Engineer: A tyrosine sits on a helix of our target, the UV-induced protein uvi31 from Schizosaccharomyces, in a site lined with histidines and arginines.

The target sequence is: MIRRFFHTMGRQDRIYKTLSEALKTDKITLYNDSYKHSHHIAMKGVPDTNETHFRLEIVSPEFSGMSRVARHRLVYGLLKDEFDGGLHALQITSSKTPDEVS

The starting minibinder, 93 residues long, is: NKEEEELEKKKKELEEAQNKFFDLMKELWEALLDKDDEELWEEFDKLQKKMLKHFEEAYGDGALSTVENVEKYIEIYKKLIKEAKEILKKAKQ

Predicted complex (target, then binder):
């Protein structure tokens, strides 16, 4: 019998879902840089403590007509629950409209 | 109207300061990836939290409706830029 394991959605998957739904795009790239902090053994077996630092690249038509500051404010506002829940930092490496992608 | 023109000029100045800060934080992140320094990452995290608090405060109703309030936030970002540069200097030692 093949046993089905229950999976809880991790922070990376929640960020992807939140941004893709709100910003109507699948052009989202997340890099989990949290491993740069996991030199201590207290990180074992606690996946959310390993999901604290991300870089984001995102392309969305919803950014049209928005300044870079407004795009950053929108993205960070959408992720407030993640910051309240243990996200330490998120770097928006790129926030473009489809027209701005070369 | 001169008052409206001055307010718009100051809003552009604030936006420029914010963009400079975003660029510094990007550079700082890249420098910290090359270092295993948890204390510097904690300083980075605190600095980003200060920025996020500003987003909550500065973009509410009327917060950017006077030159005086916009100038207050320009000074906040000048301090954030100085802090980012100090952390970056430590990260590049």
């Amino acid at each position: 019998m093949i046993r089905r394991f229950f999976h809880t959605m991790g922070r990376q998957d929640r960020i992807y879902k939140t941004l893709s739904e709100a910003l109507k795009t699948d052009k989202i790239t997340l890099y989990n840089d949290s491993y740069k902090h996991s030199h201590h053994i207290a990180m074992k077996g606690v996946p959310d403590t390993n999901e604290t630092h991300f870089r984001l690249e995102i392309v969305s038509p919803e950014f049209s007509g928005m300044s870079r500051v407004a795009r950053h404010r929108l993205v960070y506002g959408l992720l407030k629950d993640e910051f309240d829940g243990g996200l330490h930092a998120l770097q928006i490496t790129s926030s473009k409209t489809p027209d701005e992608v070369s | 109207n001169k008052e409206e023109e001055e307010l718009e000029k100051k809003k552009k100045e604030l936006e420029e300061a914010q963009n400079k800060f975003f660029d510094l934080m990007k550079e700082l992140w890249e420098a910290l990836l090359d270092k295993d320094d948890e204390e510097l990452w904690e300083e980075f995290d605190k600095l980003q939290k200060k920025m996020l608090k500003h987003f909550e405060e500065a973009y509410g109703d009327g917060a950017l409706s006077t030159v005086e309030n916009v100038e207050k936030y320009i000074e906040i970002y000048k301090k954030l830029i100085k802090e980012a540069k100090e952390i970056l200097k430590k990260a590049k030692q």

How do they meet?

Analyst: All structures and binding effects here are computed predictions, not experimental findings. That tyrosine, target Y76, touches Q48, M51, L52 and F55 on the binder's second helix. From the first helix, binder W29 lies against the target's strands, and binder D23 forms a salt bridge with target R68.

Engineer: Each step alters the incumbent, the best binder so far. What does the swap E56L do?

Analyst: It is far superior by the score and becomes the incumbent. On helix 2, glutamate grazes target K80, whereas leucine grazes target G77. Elsewhere, binder D45 gains a hydrogen bond to target H88 and binder F55 reaches target V69, while binder F22 and F44 lose contacts. A nonpolar side chain may suit this spot, but such light contact hardly explains the gain.

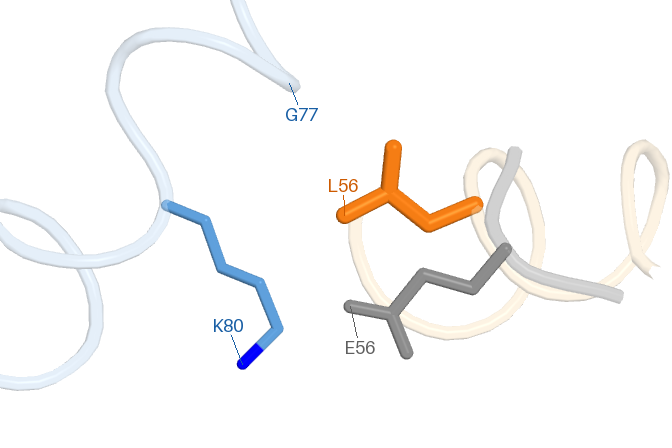
E56L beside target G77 and K80, with the old side chain gray, the new one orange and target residues blue. Each close-up shows one of several predicted models, with close polar atoms joined by dashes; a bond that most other predictions lack is treated as absent in the text.

Engineer: With L56 in place, what about L52N?

Analyst: The calculation strongly disfavors it. Leucine rests against target Y76 and F83, while asparagine only brushes F83. A small polar amide is probably a poor cover for these aromatic rings, and L52 stays.

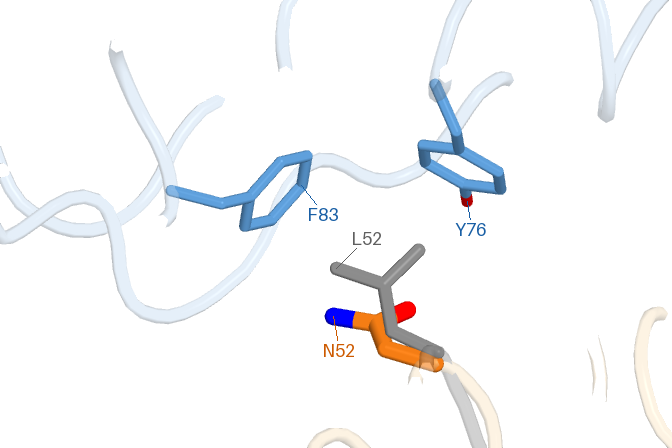
L52N with target Y76 and F83.

Engineer: And Y59E, farther along helix 2?

Analyst: It comes out about level, so the incumbent stands. Both side chains lie against target R73. Glutamate offers an opposite charge, but no salt bridge appears, and the ring itself seems dispensable.

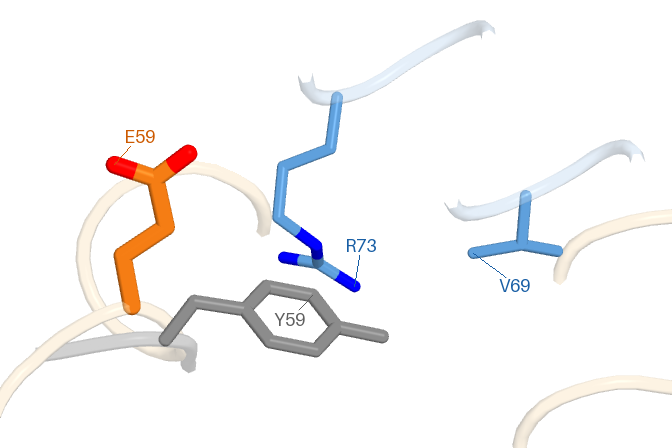
Y59E near target V69 and R73.

Engineer: How does D23E fare on helix 1?

Analyst: It is predicted to impair binding greatly. Glutamate keeps the salt bridge to target R68 and adds packing against it, so the contacts don't explain the loss. The extra methylene may make the pairing geometry less comfortable.

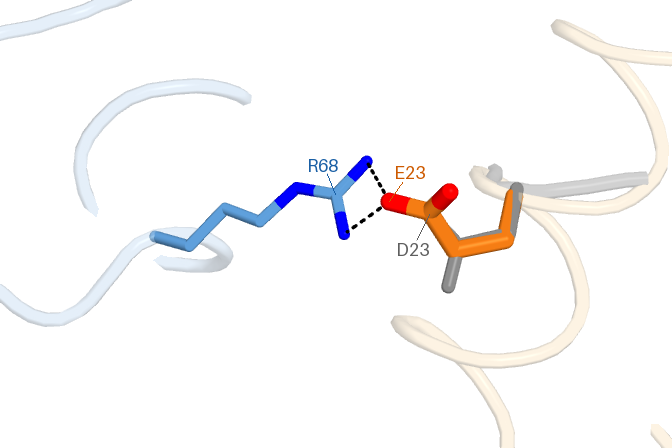
D23E beside target R68.

Engineer: What happens with F55W?

Analyst: That swap is far inferior by the score. Phenylalanine nestles among target V69, H72, R73 and Y76, whereas the tryptophan variant cannot be placed reliably. The larger ring may not fit this stretch of helix.

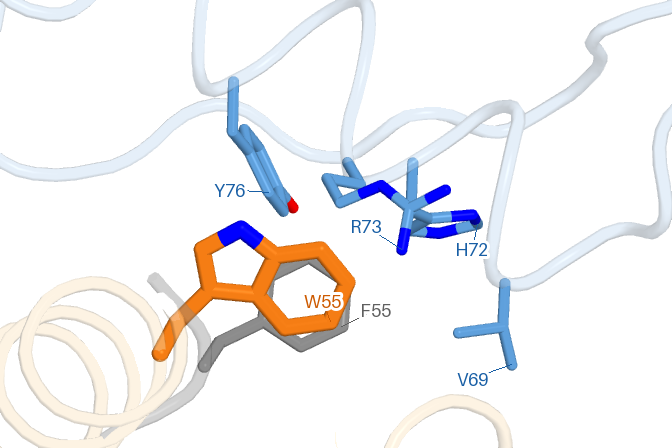
F55W laid onto the earlier design's pose, with target V69, H72, R73 and Y76.

Engineer: What does Q48K bring?

Analyst: It is disfavored by the calculation. In the incumbent, this glutamine touches target A89. Lysine keeps that contact and hydrogen bonds to the backbone of target L90. Perhaps the cost of partly burying a charge outweighs the bond.

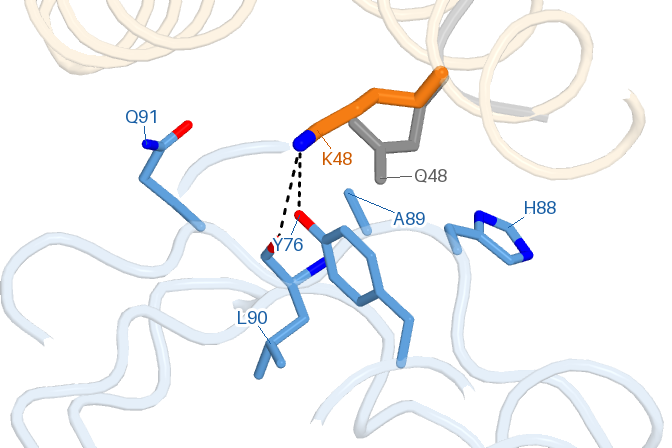
Q48K among target Y76, H88, A89, L90 and Q91.

Engineer: Over on helix 3, how about A84L?

Analyst: Predicted binding is much impaired. Neither residue has a lasting contact with the target, so the interface offers no explanation. Leucine might crowd the binder's own helices.

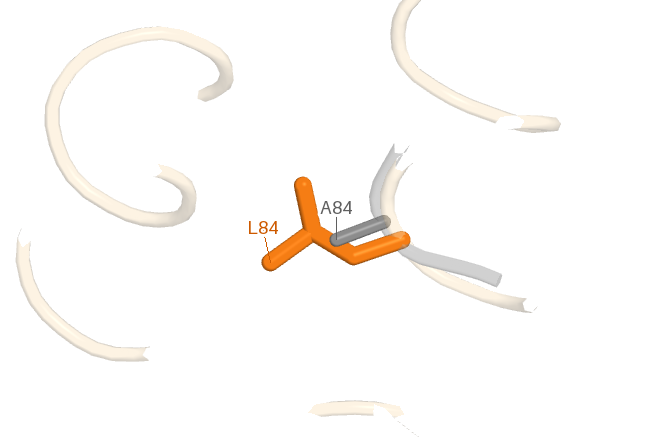
A84L, with no target residue close enough to draw.

Engineer: Back on helix 1, what does D23Q do?

Analyst: It is heavily disfavored by the calculation. The salt bridge to target R68 disappears, glutamine finds no steady partner, and the binder sits differently. Together with D23E, this suggests that both aspartate's charge and its short reach matter.

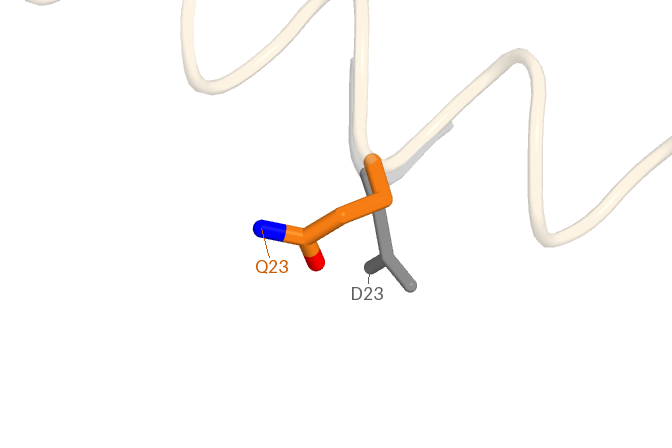
D23Q with the old binder laid onto the new pose and no target residue close enough to draw.

Engineer: And L33M in the same helix?

Analyst: By the score, it is far inferior. Methionine touches target D33 and K36 just as leucine does, leaving the drop unexplained. Leucine's branched, less flexible shape may simply fit better.

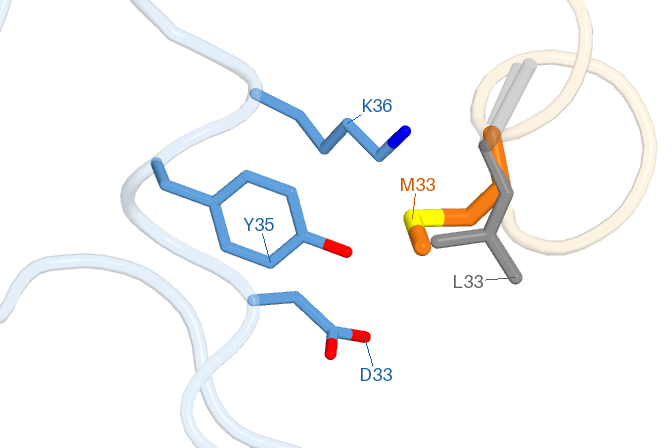
Binder L33M with target D33, Y35 and K36.

Engineer: What comes of W41Q on helix 2?

Analyst: The swap is predicted to impair binding sharply. Tryptophan spans target H37 and H53. Glutamine still touches H37 and hydrogen bonds to it, but loses H53. One polar bond apparently cannot replace a broad ring lying against both histidines.

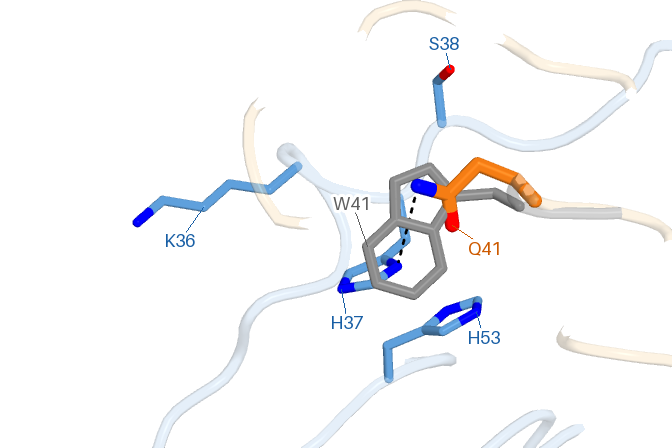
W41Q with target K36, H37, S38 and H53.

Engineer: One turn along, how does D45I fare?

Analyst: It is predicted to improve binding, and the incumbent now carries E56L/D45I. Aspartate hydrogen bonds to target H53 and H88 and leans on H88, while isoleucine keeps only the packing. Binder W29 also gains target L90, binder F22 regains target V69, and binder F44 replaces binder Q48 against target A89. Nonpolar contact may be worth more here than bonds that require stripping water from a carboxylate.

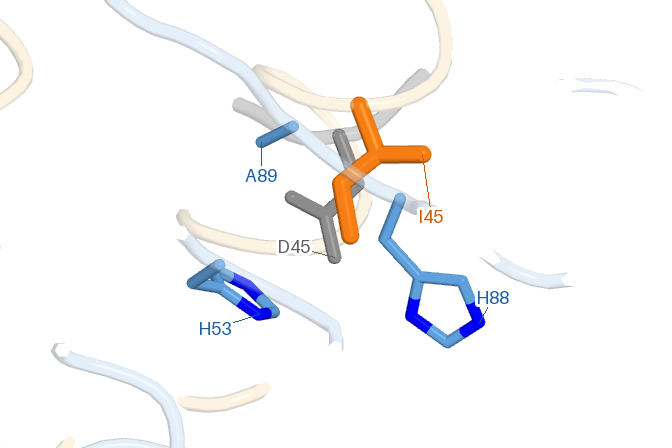
D45I beside target H53, H88 and A89.

Engineer: From that incumbent, what about L33K?

Analyst: The calculation disfavors it by a wide margin. Binder L33 rests on target D33, and with lysine no dependable arrangement emerges, despite the chance of pairing opposite charges. Since methionine also loses, leucine's particular shape seems to count.

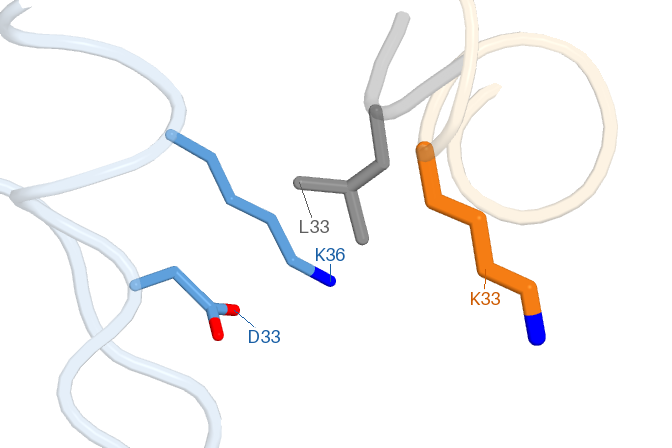
Binder L33K with target D33 and K36.

Engineer: And K26Q on helix 1?

Analyst: Predicted binding is essentially unchanged, and K26 stays. Either side chain lies along target Q91, which suggests that this contact doesn't depend on a positive charge.

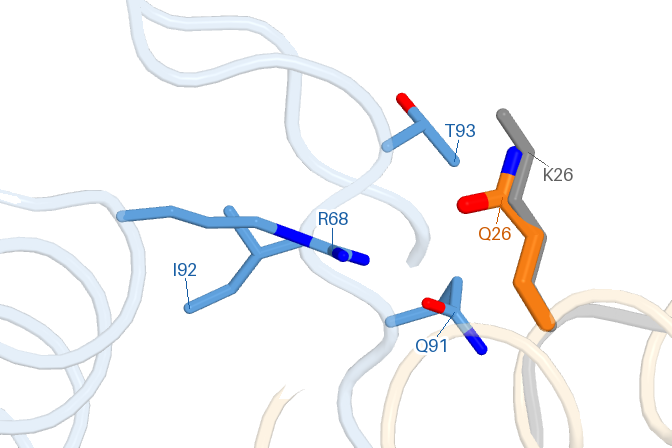
K26Q near target R68, Q91, I92 and T93.

Engineer: What does E86K do on helix 3?

Analyst: It roughly ties with the incumbent and isn't kept. Neither residue steadily touches the target, which probably explains why reversing the charge matters so little.

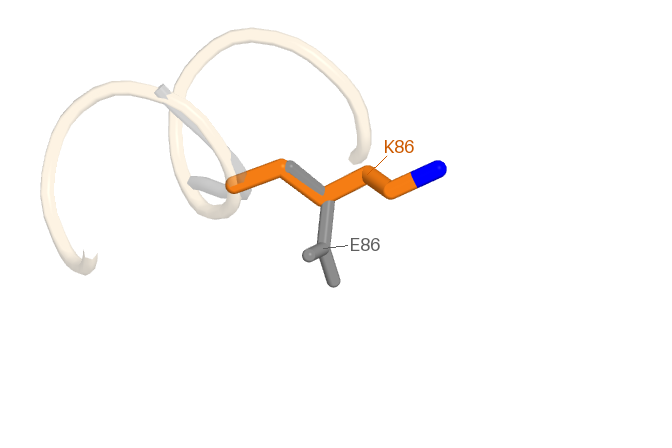
E86K, with no target residue near enough to show.

Engineer: How about N19S?

Analyst: It is far inferior by the score. This helix 1 asparagine only skims target R68 and V69, yet the serine variant has no trustworthy placement. Those faint contacts don't account for so large a loss, though asparagine might help support the neighboring salt bridge.

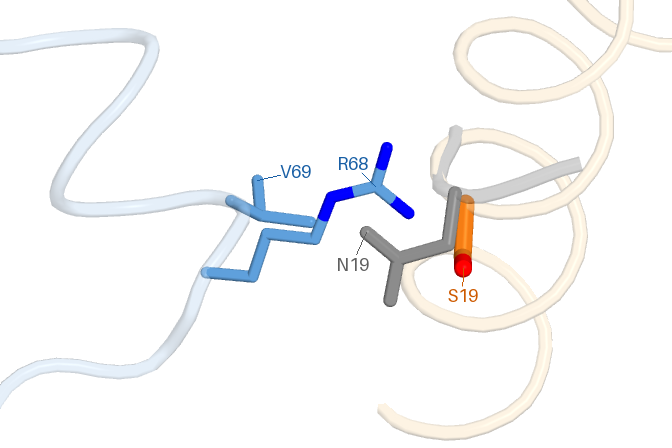
N19S laid onto the earlier design's pose, with target R68 and V69.

Engineer: What happens with Q48F?

Analyst: The calculation has no real preference, so Q48 remains. In the present incumbent, glutamine hydrogen bonds to target Y76 and the backbone of target L90. Phenylalanine instead presses against target Y76, F83, A89 and L90, while binder F22, F44 and M51 lose contacts. The new packing seems to offset what is given up.

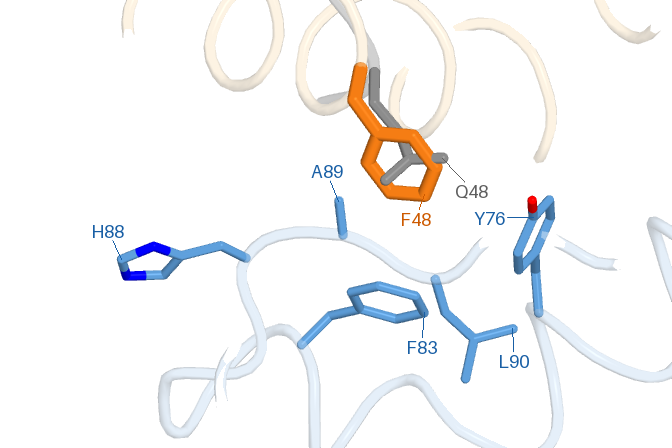
Q48F among target Y76, F83, H88, A89 and L90.

Engineer: And E38K, early in helix 2?

Analyst: It is about equal by the score and isn't carried forward. Glutamate and lysine both touch target H40, so that contact appears indifferent to the sign of the charge.

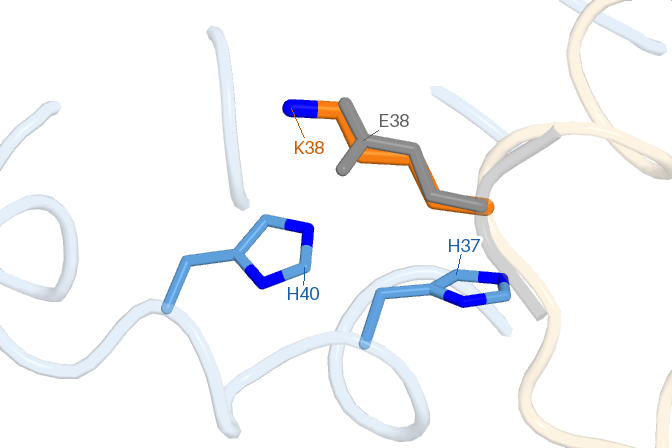
E38K beside target H37 and H40.

Engineer: What about D37K in the adjoining loop?

Analyst: Expected binding hardly moves, and the incumbent holds. Neither aspartate nor lysine keeps a contact with the target, consistent with a position outside the interface.

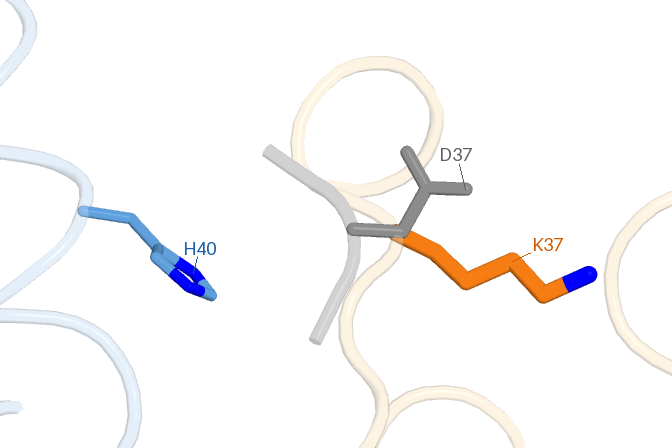
D37K near target H40.

Engineer: How does L52Y fare?

Analyst: It is on a par with the incumbent and isn't adopted. The binder, however, docks differently. Leucine meets target Y76 and F83, whereas tyrosine lies against target D33, H53, F54, R55, A89 and Q91, hydrogen bonding to D33 and the F54 backbone. That patch otherwise holds binder W29, so the tie doesn't show that tyrosine fits leucine's place.

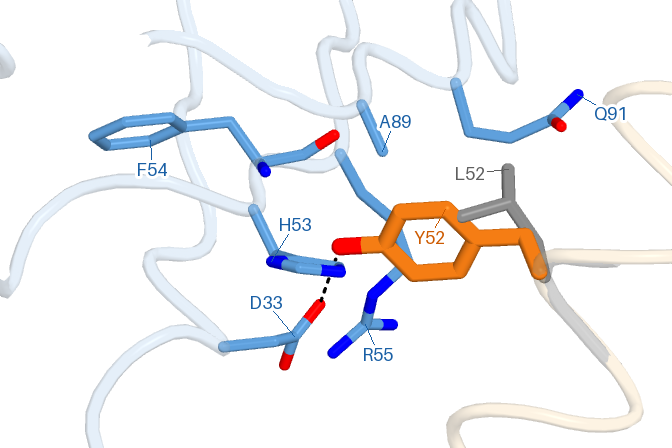
L52Y with the old binder laid onto the new pose, showing target D33, H53, F54, R55, A89 and Q91.

Engineer: Which design is best overall?

Analyst: The one carrying E56L/D45I. It is far superior to the start by the score, and its interface is predicted with confidence.

Its sequence is: NKEEEELEKKKKELEEAQNKFFDLMKELWEALLDKDDEELWEEFIKLQKKMLKHFLEAYGDGALSTVENVEKYIEIYKKLIKEAKEILKKAKQ

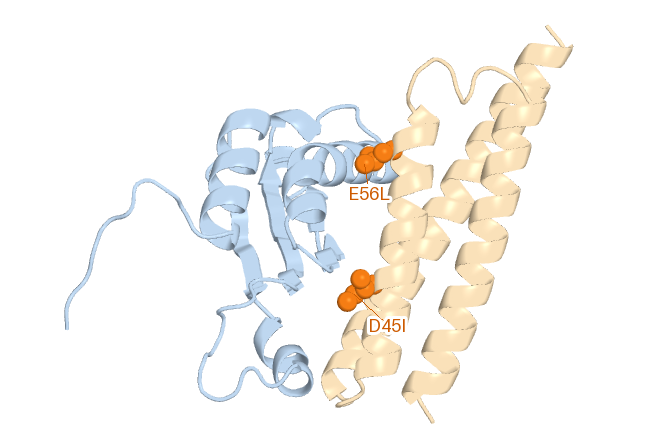
The whole final complex, with the target pale blue, the binder pale orange and the E56L/D45I side chains as orange spheres.

Engineer: So what does this target want from a binder?

Analyst: The predictions favor closely fitted nonpolar side chains around a few polar contacts. Binder L52 and F55 cover the region around target Y76, binder W41 spans target H37 and H53, and binder L33 meets target D33. Binder W29 covers the strands, though no swap tests it. Leucine at binder position 56 and isoleucine at 45 are favored over the original acids, while position 23 favors aspartate facing target R68.

Binder positions 26, 37, 38, 59 and 86 tolerate the charge changes tried, and 48 accepts glutamine or phenylalanine better than lysine. The calculation advises against polar amides at 41 and 52, extra bulk at 55 and 84, longer side chains at 23, methionine or lysine at 33, and serine at 19.